# Varying a nanobody's interface with a Roadblock/LAMTOR2 domain

The target is a Roadblock/LAMTOR2 domain-containing protein from Burkholderiales, and the sequence used here may be one domain of it. Its binding site combines helical residues with neighboring strands and loops, presenting several hydrophobic side chains among charged and polar ones.

Target sequence: MDELMQRLIDECRMQDAVAMATLDNGMHVFAYPLPDQRTLLALGVGPDAALTAVELLERRAADLRDAADWLPSMFNDGSLYLLRRLKAEEEEGGEALAMQLELAMELLN

Starting nanobody: QVQLVESGGGVVQPGRSLRLSCAASGFTLSDYAMGWYRQAPGKQRELVASILPVNGLTNYADSVKGRFTISRDNSKNTMYLQMNSLKPEDTAVYYCARQEGEILVMFGDYGYWGQGTQVTVSS

Backbone model:
Amino acid sequence: MDELMQRLIDECRMQDAVAMATLDNGMHVFAYPLPDQRTLLALGVGPDAALTAVELLERRAADLRDAADWLPSMFNDGSLYLLRRLKAEEEEGGEALAMQLELAMELLN
Amino acid sequence: QVQLVESGGGVVQPGRSLRLSCAASGFTLSDYAMGWYRQAPGKQRELVASILPVNGLTNYADSVKGRFTISRDNSKNTMYLQMNSLKPEDTAVYYCARQEGEILVMFGDYGYWGQGTQVTVSS
């Protein structure tokens, strides 16, 4: 997990292009390059997932102090994503990023 | 077995349009990052356009932005390249390709390639 995510962020920055990976649990993760050498991370589930937008919003609202920086979004195919502009310490990977990913996965599970 | 078959190439005058097709078999096209590459005589192969799996985000080479559009039709398991306002510089063999690997990105490792289709733009 940590190595894959660090490689994803590194490829996004090196190529200045969107990079994607699929996690072992089937969730999709995208890294989008931002103009200030920052990274936008998008974590989501496919359109076949049972989770509804209402459920995601309710779960986020129940934990808003921790989840506020994960912004809900829906792609054109109906799949649900949480978007986060990574903080500096999270760009380096490691425990800070891992904690944020665990939160987002709990909301999407 | 993975197969990619390009079609739709030909000889056209500058300013005209062509649509290339890449029919995929042996895998679901929308699950993979796919790309169109081209190689002109005496030049290195270059990426023209790519499309990411699932949400279909696209990337384009600067030389074709605004003129070319990559797309896919999942019901036909086929990828397309719509080429408008063609220029003599677009003359090349065009290849479709599928990325391999855990990280899918614009310049990733493409492990499966079609045979190519010739596009010639001449006055």

Both chains are numbered sequentially, without an antibody numbering scheme. The binder's CDR3 loop lies against the target's helical residues, from Leu4 to Gln15, and the strand carrying Met20. Its CDR2 loop covers an adjoining patch that includes target Val18, His28, Phe30, Tyr32 and Phe75.

Every structure and binding outcome here comes from prediction, not measurement. Each mutant makes one replacement in the running best, initially the starting nanobody, and is compared with it.

## CDR3 and the helical surface

The first replacement is E102L. Binder Glu102 rests against target Leu4 and forms a salt bridge with target Arg7. The predicted interaction made by the E102L mutant loses much strength against the running best. The mutant cannot be placed reliably on the target, so its contacts are unknown. Leucine could suit a hydrophobic neighbor, but it cannot pair with a positive charge, which likely explains the loss.

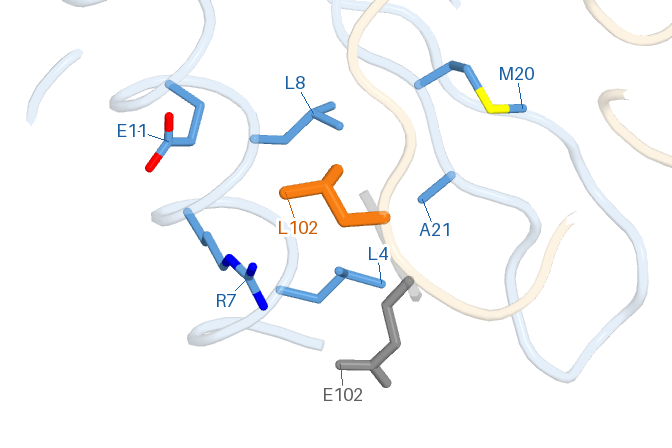
E102L is shown with the old side chain in gray, the new one in orange, and target residues including Leu4 and Arg7 in blue. Each close-up shows one of several predicted models, with close polar atoms joined by dashes; the text goes by what most predictions agree on, which may be fewer bonds.

E102R reverses the charge of the same glutamate, the partner of target Arg7. For this mutant, the modelled interface binds worse, and its geometry is uncertain. Losing the salt bridge is again the likely cause. Like charges repel, yet arginine costs less than leucine does, so repulsion alone cannot explain the order.

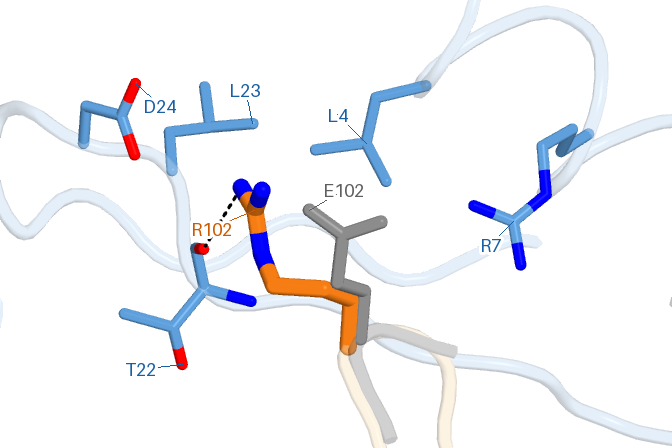
E102R is shown with target Leu4, Arg7 and Asp24.

E102S puts a small polar side chain where the glutamate meets target Leu4 and Arg7. With E102S, affinity is expected to decrease sharply. No dependable arrangement of the complex emerges. Serine is short and uncharged, which suggests that polarity alone cannot stand in for the carboxylate.

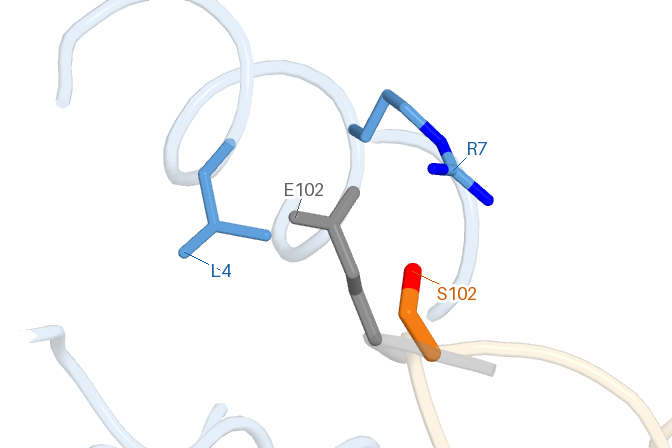
E102S is shown beside target Leu4 and Arg7.

I103F changes the next binder residue, an isoleucine nestled among target Leu4, Arg7, Leu8 and Glu11. As I read the prediction, I103F is a large loss for binding. Where the ring would sit is unresolved, but a broad, rigid aromatic group may fit poorly in a space that suits a branched aliphatic one.

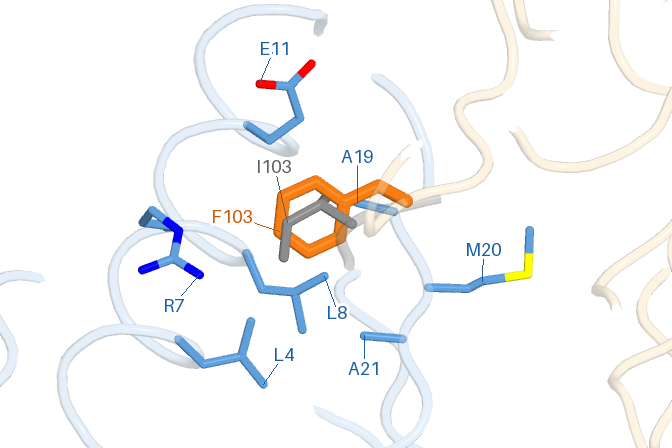
I103F is shown among target Leu4, Arg7, Leu8 and Glu11.

## Both loops, around target Met20 and Arg7

In CDR2, P53A replaces a proline that leans on target Met20. Put simply, P53A is predicted to make this binder stick less tightly. The model leaves alanine's contacts in doubt. Proline both supplies a small hydrophobic surface and restricts the backbone, and either role could be missed here.

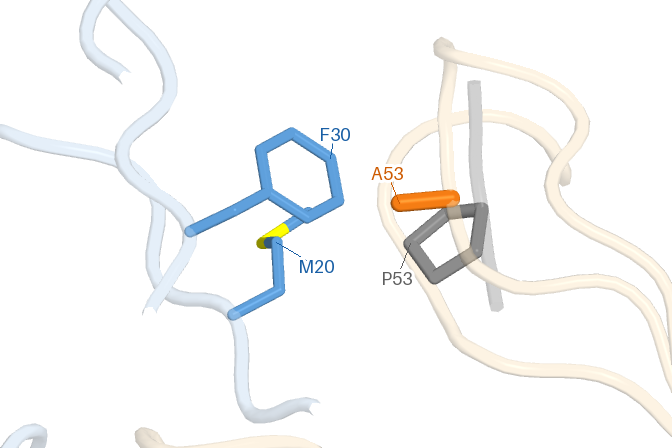
P53A is shown with target Met20 and Phe30.

L104I exchanges a CDR3 leucine for its isomer. The backbone of binder Leu104 forms a hydrogen bond with the backbone of target Met20. The computed interaction made by the L104I mutant loses strength against the running best, and no trustworthy placement is found. Isoleucine branches closer to the main chain and might disturb that bond's geometry: even a backbone contact can depend on the side chain.

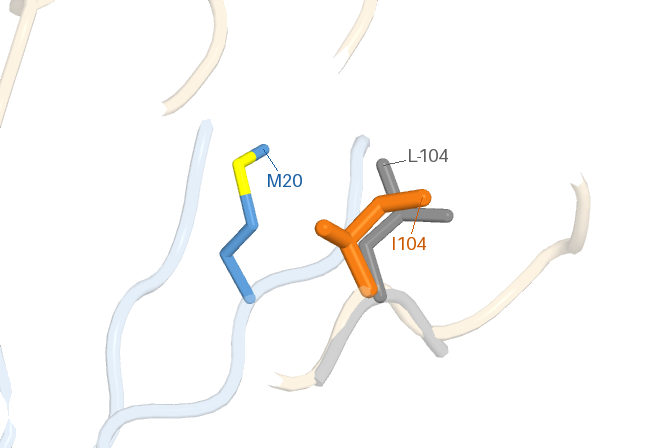
L104I is shown next to target Met20.

E102Y substitutes an aromatic residue for the glutamate that touches target Leu4 and pairs with Arg7. For the E102Y mutant, the interface is predicted to bind far worse. Its structure is too uncertain to interpret. Tyrosine, leucine, arginine and serine differ widely but all lack a negative charge, which points to the salt bridge as the feature that matters.

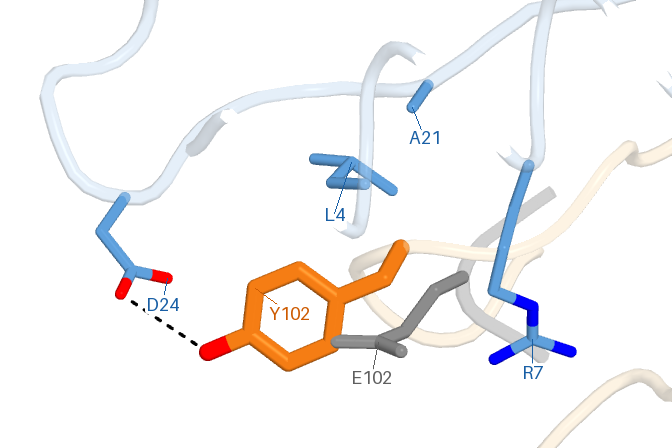
E102Y is shown with target Leu4, Arg7, Ala21 and Asp24.

V54T alters a CDR2 valine that sits against target Met20 and His28. With V54T, predicted affinity decreases steeply. The threonine's contacts cannot be assigned. It has nearly the shape of valine, with a hydroxyl in place of a methyl, so the penalty may come from burying a polar group without a hydrogen-bond partner.

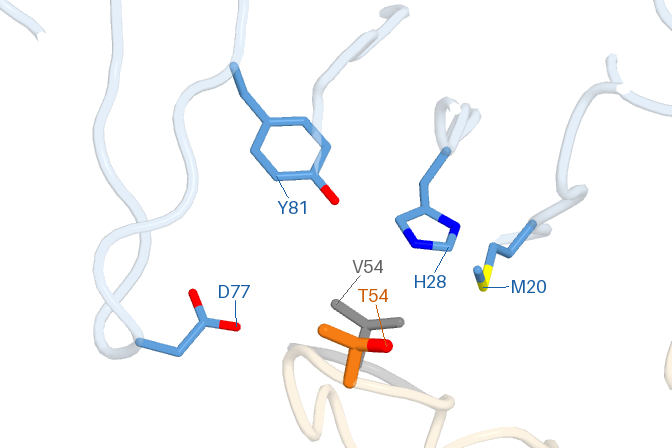
V54T is laid onto the earlier design's pose, with target Met20, His28, Asp77 and Tyr81.

P53R brings a long, charged side chain to the position where the binder's proline meets target Met20. To judge from the model, P53R is a large loss for binding. The complex has no well-defined orientation. Arginine gives up the proline ring, as alanine does, and its bulk and charge may add a further cost beside methionine.

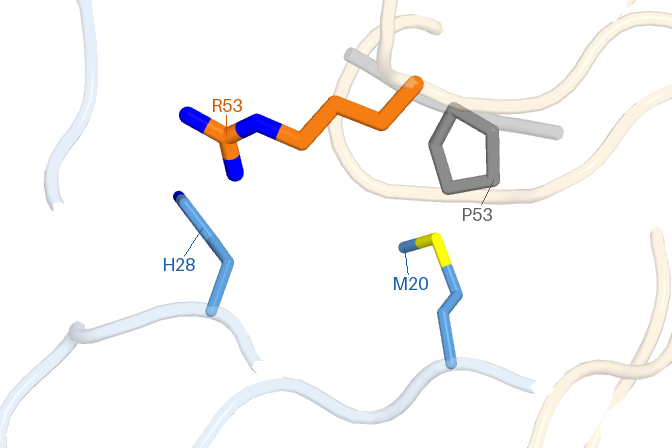
P53R is shown with target Met20 and His28.

## Around target Ala17 and Val18

N59D turns an amide into a carboxylate at binder Asn59, which only grazes target Ala17. In short, N59D is expected to make this binder stick less tightly. There is no reliable structure for the mutant, and so faint an original contact does not explain the result.

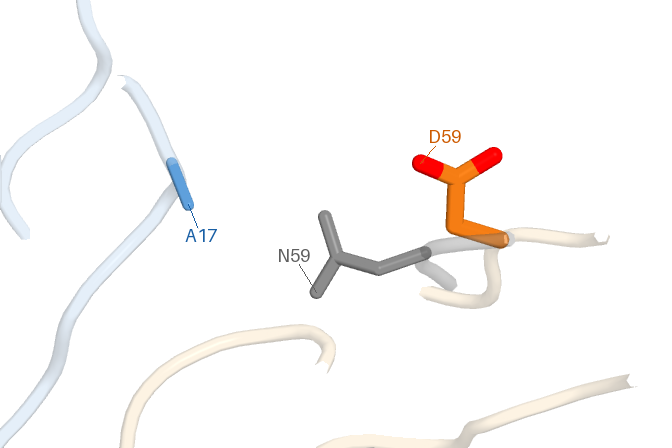
N59D is shown near target Ala17.

L57P replaces a CDR2 leucine that lies against target Tyr32. The predicted interaction made by the L57P mutant gains strength over the running best, and the replacement is carried forward.

Binder Pro57 touches target Val18 and Phe30 as well as Tyr32. Nearby, binder Leu52 picks up target Ala19 and binder Asn59 settles against target Ala17, while binder Asn55 loses target Phe30. The compact ring probably fits this hydrophobic patch more closely than leucine, and it may also steady the loop.

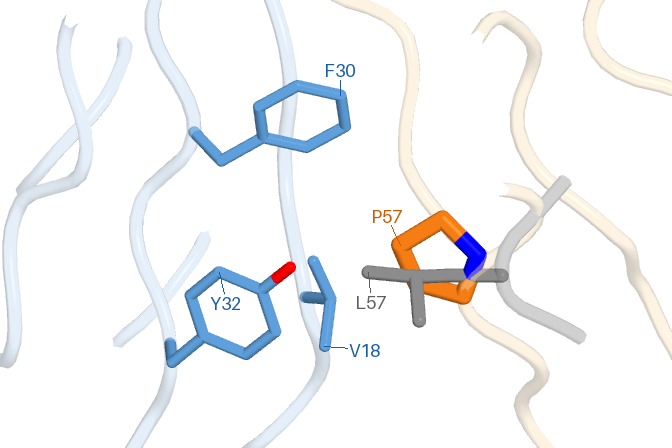
L57P is shown with target Val18, Phe30 and Tyr32.

V105A shortens a CDR3 valine in contact with target Gln15 and Ala19. For the V105A mutant, the computed interface binds far worse than that of the running best. The binder's position becomes uncertain. Removing two methyl groups plausibly leaves a gap that alanine cannot fill.

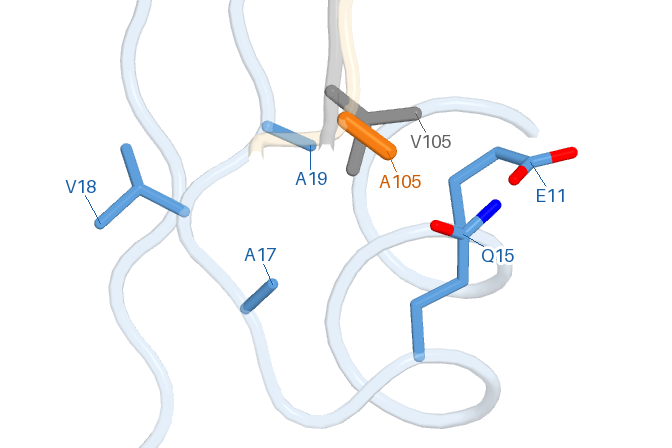
V105A is shown with target Glu11, Gln15 and Ala19.

M106P changes the adjacent binder methionine, which rests on target Ala17. With M106P, affinity is predicted to increase, so this replacement joins L57P in the running best.

Binder Pro106 keeps the Ala17 contact. Meanwhile binder Leu52 leaves target Ala19, and binder Asn59 loses both its contact with target Ala17 and a hydrogen bond to the backbone of target Val18. The contacts therefore do not explain the gain. One possibility is that proline holds CDR3 near its bound shape, reducing the freedom the loop must give up on binding.

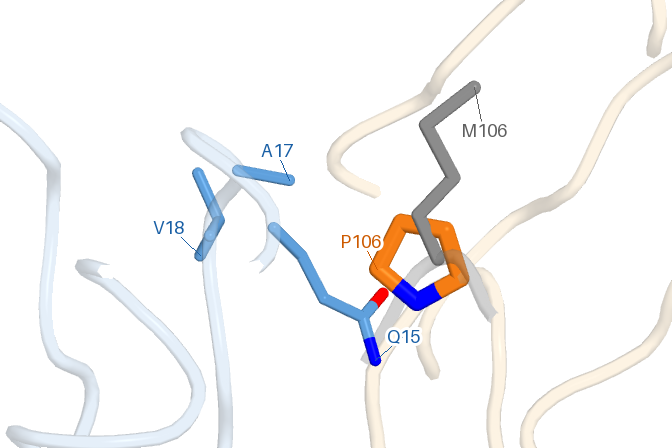
M106P is shown with target Gln15, Ala17 and Val18.

P106Q exchanges that proline, seated on target Ala17, for glutamine. The way I see the prediction, P106Q is a large loss for binding. Binder Gln106 merely brushes target Gln15, Ala17 and Val18, and binder Leu104 loses its packing against target Met20. An effect two residues away fits the idea that proline organizes the loop, although glutamine's polarity may also suit this spot poorly.

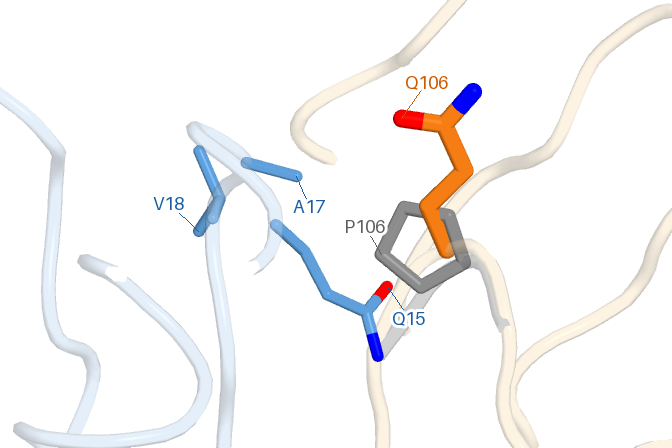
P106Q is shown beside target Gln15, Ala17 and Val18.

## CDR2 and the strand surface

L52P replaces a binder leucine that touches target Val18 in the running best. Put simply, L52P makes the modelled binder stick much less tightly.

Binder Pro52 makes no consistent contact with the target. Binder Val54 loses target Met20, while binder Pro57 shifts away from target Phe30 and toward Tyr32. Proline probably distorts CDR2 here, besides removing the leucine's reach. Its rigidity is likely to help only where the backbone already has a compatible shape.

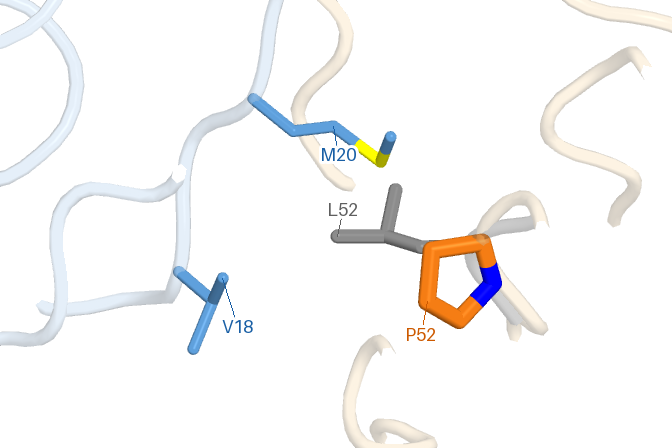
L52P is shown with target Val18 and Met20.

N55I substitutes isoleucine for a binder asparagine lying against target Phe75. The computed interaction made by the N55I mutant gains strength over the running best, and N55I is kept alongside L57P and M106P.

Binder Ile55 reaches target Phe30, Phe75 and Tyr81, although binder Val54 gives up a contact with Phe30. A branched hydrocarbon probably suits this aromatic cluster better than an amide, which must shed favorable interactions with water to be buried.

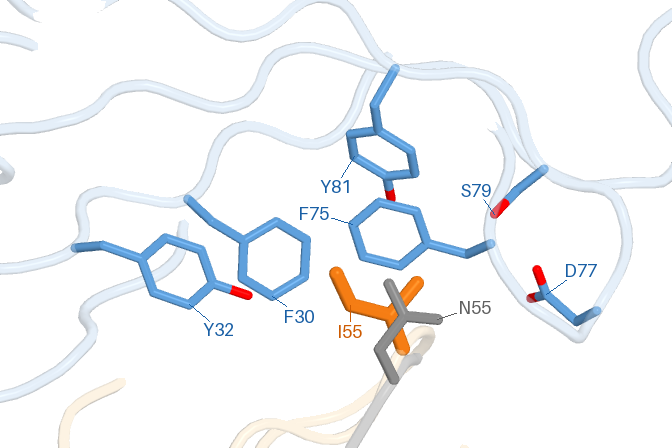
N55I is shown among target Phe30, Phe75 and Tyr81.

P53W puts tryptophan in place of the binder proline that contacts target Met20. For the P53W mutant, the interface is predicted to bind far worse.

Binder Trp53 touches target Met20 and His28 and forms a hydrogen bond with the histidine. Binder Leu52 gains target Met20, and binder Pro106 gains target Val18. However, binder Val54 loses both Met20 and His28, and binder Pro57 loses target Phe30. The large ring seems to displace its neighbors, and its own contacts apparently do not repay the cost.

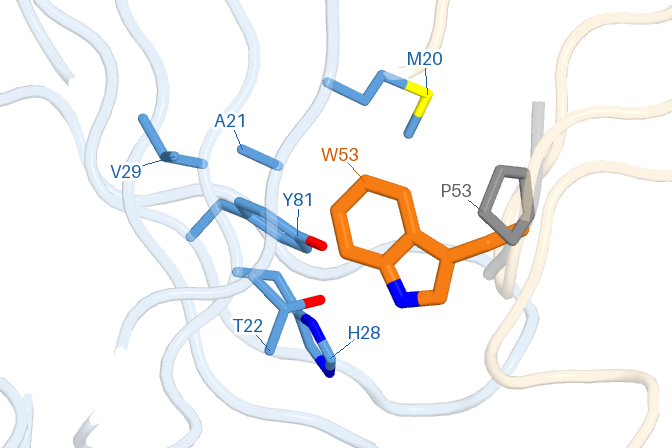
P53W is shown with target Met20, His28 and Tyr81.

## The interface as a whole

The best design in the series carries N55I, L57P and M106P. It is predicted to bind far better than the starting nanobody, and its interface is modelled with confidence.

Final nanobody: QVQLVESGGGVVQPGRSLRLSCAASGFTLSDYAMGWYRQAPGKQRELVASILPVIGPTNYADSVKGRFTISRDNSKNTMYLQMNSLKPEDTAVYYCARQEGEILVPFGDYGYWGQGTQVTVSS

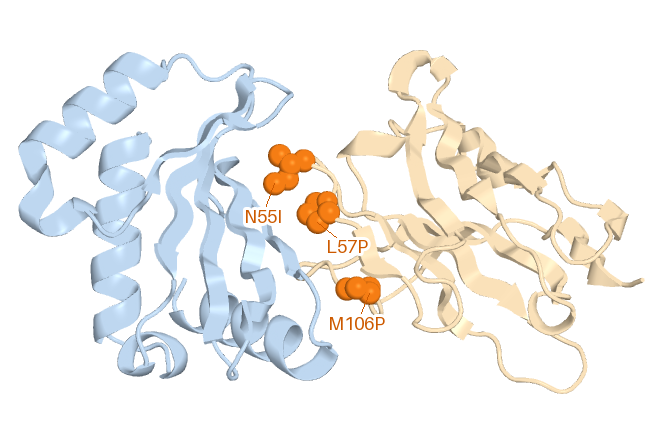
The final complex is shown with the target in pale blue, the binder in pale orange, and the side chains that differ from the start as orange spheres.

In CDR3, the predictions favor a negative charge at position 102, where glutamate pairs with target Arg7, followed by aliphatic residues of particular shapes. Binder Ile103 fits the helical surface, Leu104 bonds through its backbone to target Met20, and Val105 fills the space by target Gln15 and Ala19. Proline is preferred at binder position 106, over target Ala17. Binder Phe107 touches target Gln15 and makes a backbone hydrogen bond to it, though no mutant tests its importance.

In CDR2, the predictions favor hydrophobic side chains of modest size. Binder Leu52 meets target Val18 and Ala19, and binder Pro53 and Val54 cover target Met20. Binder Ile55 sits in the target's aromatic cluster, and binder Pro57 rests on target Val18 and Phe30.

The predictions argue against removing the binder's negative charge at 102 or adding one at 59, adding bulk at 53 or 103, trimming 53 or 105 to alanine, moving the branch at 104, and putting polar groups at 54 or 106. They favor proline at 53, 57 and 106 but not at 52, so backbone rigidity is best judged one position at a time.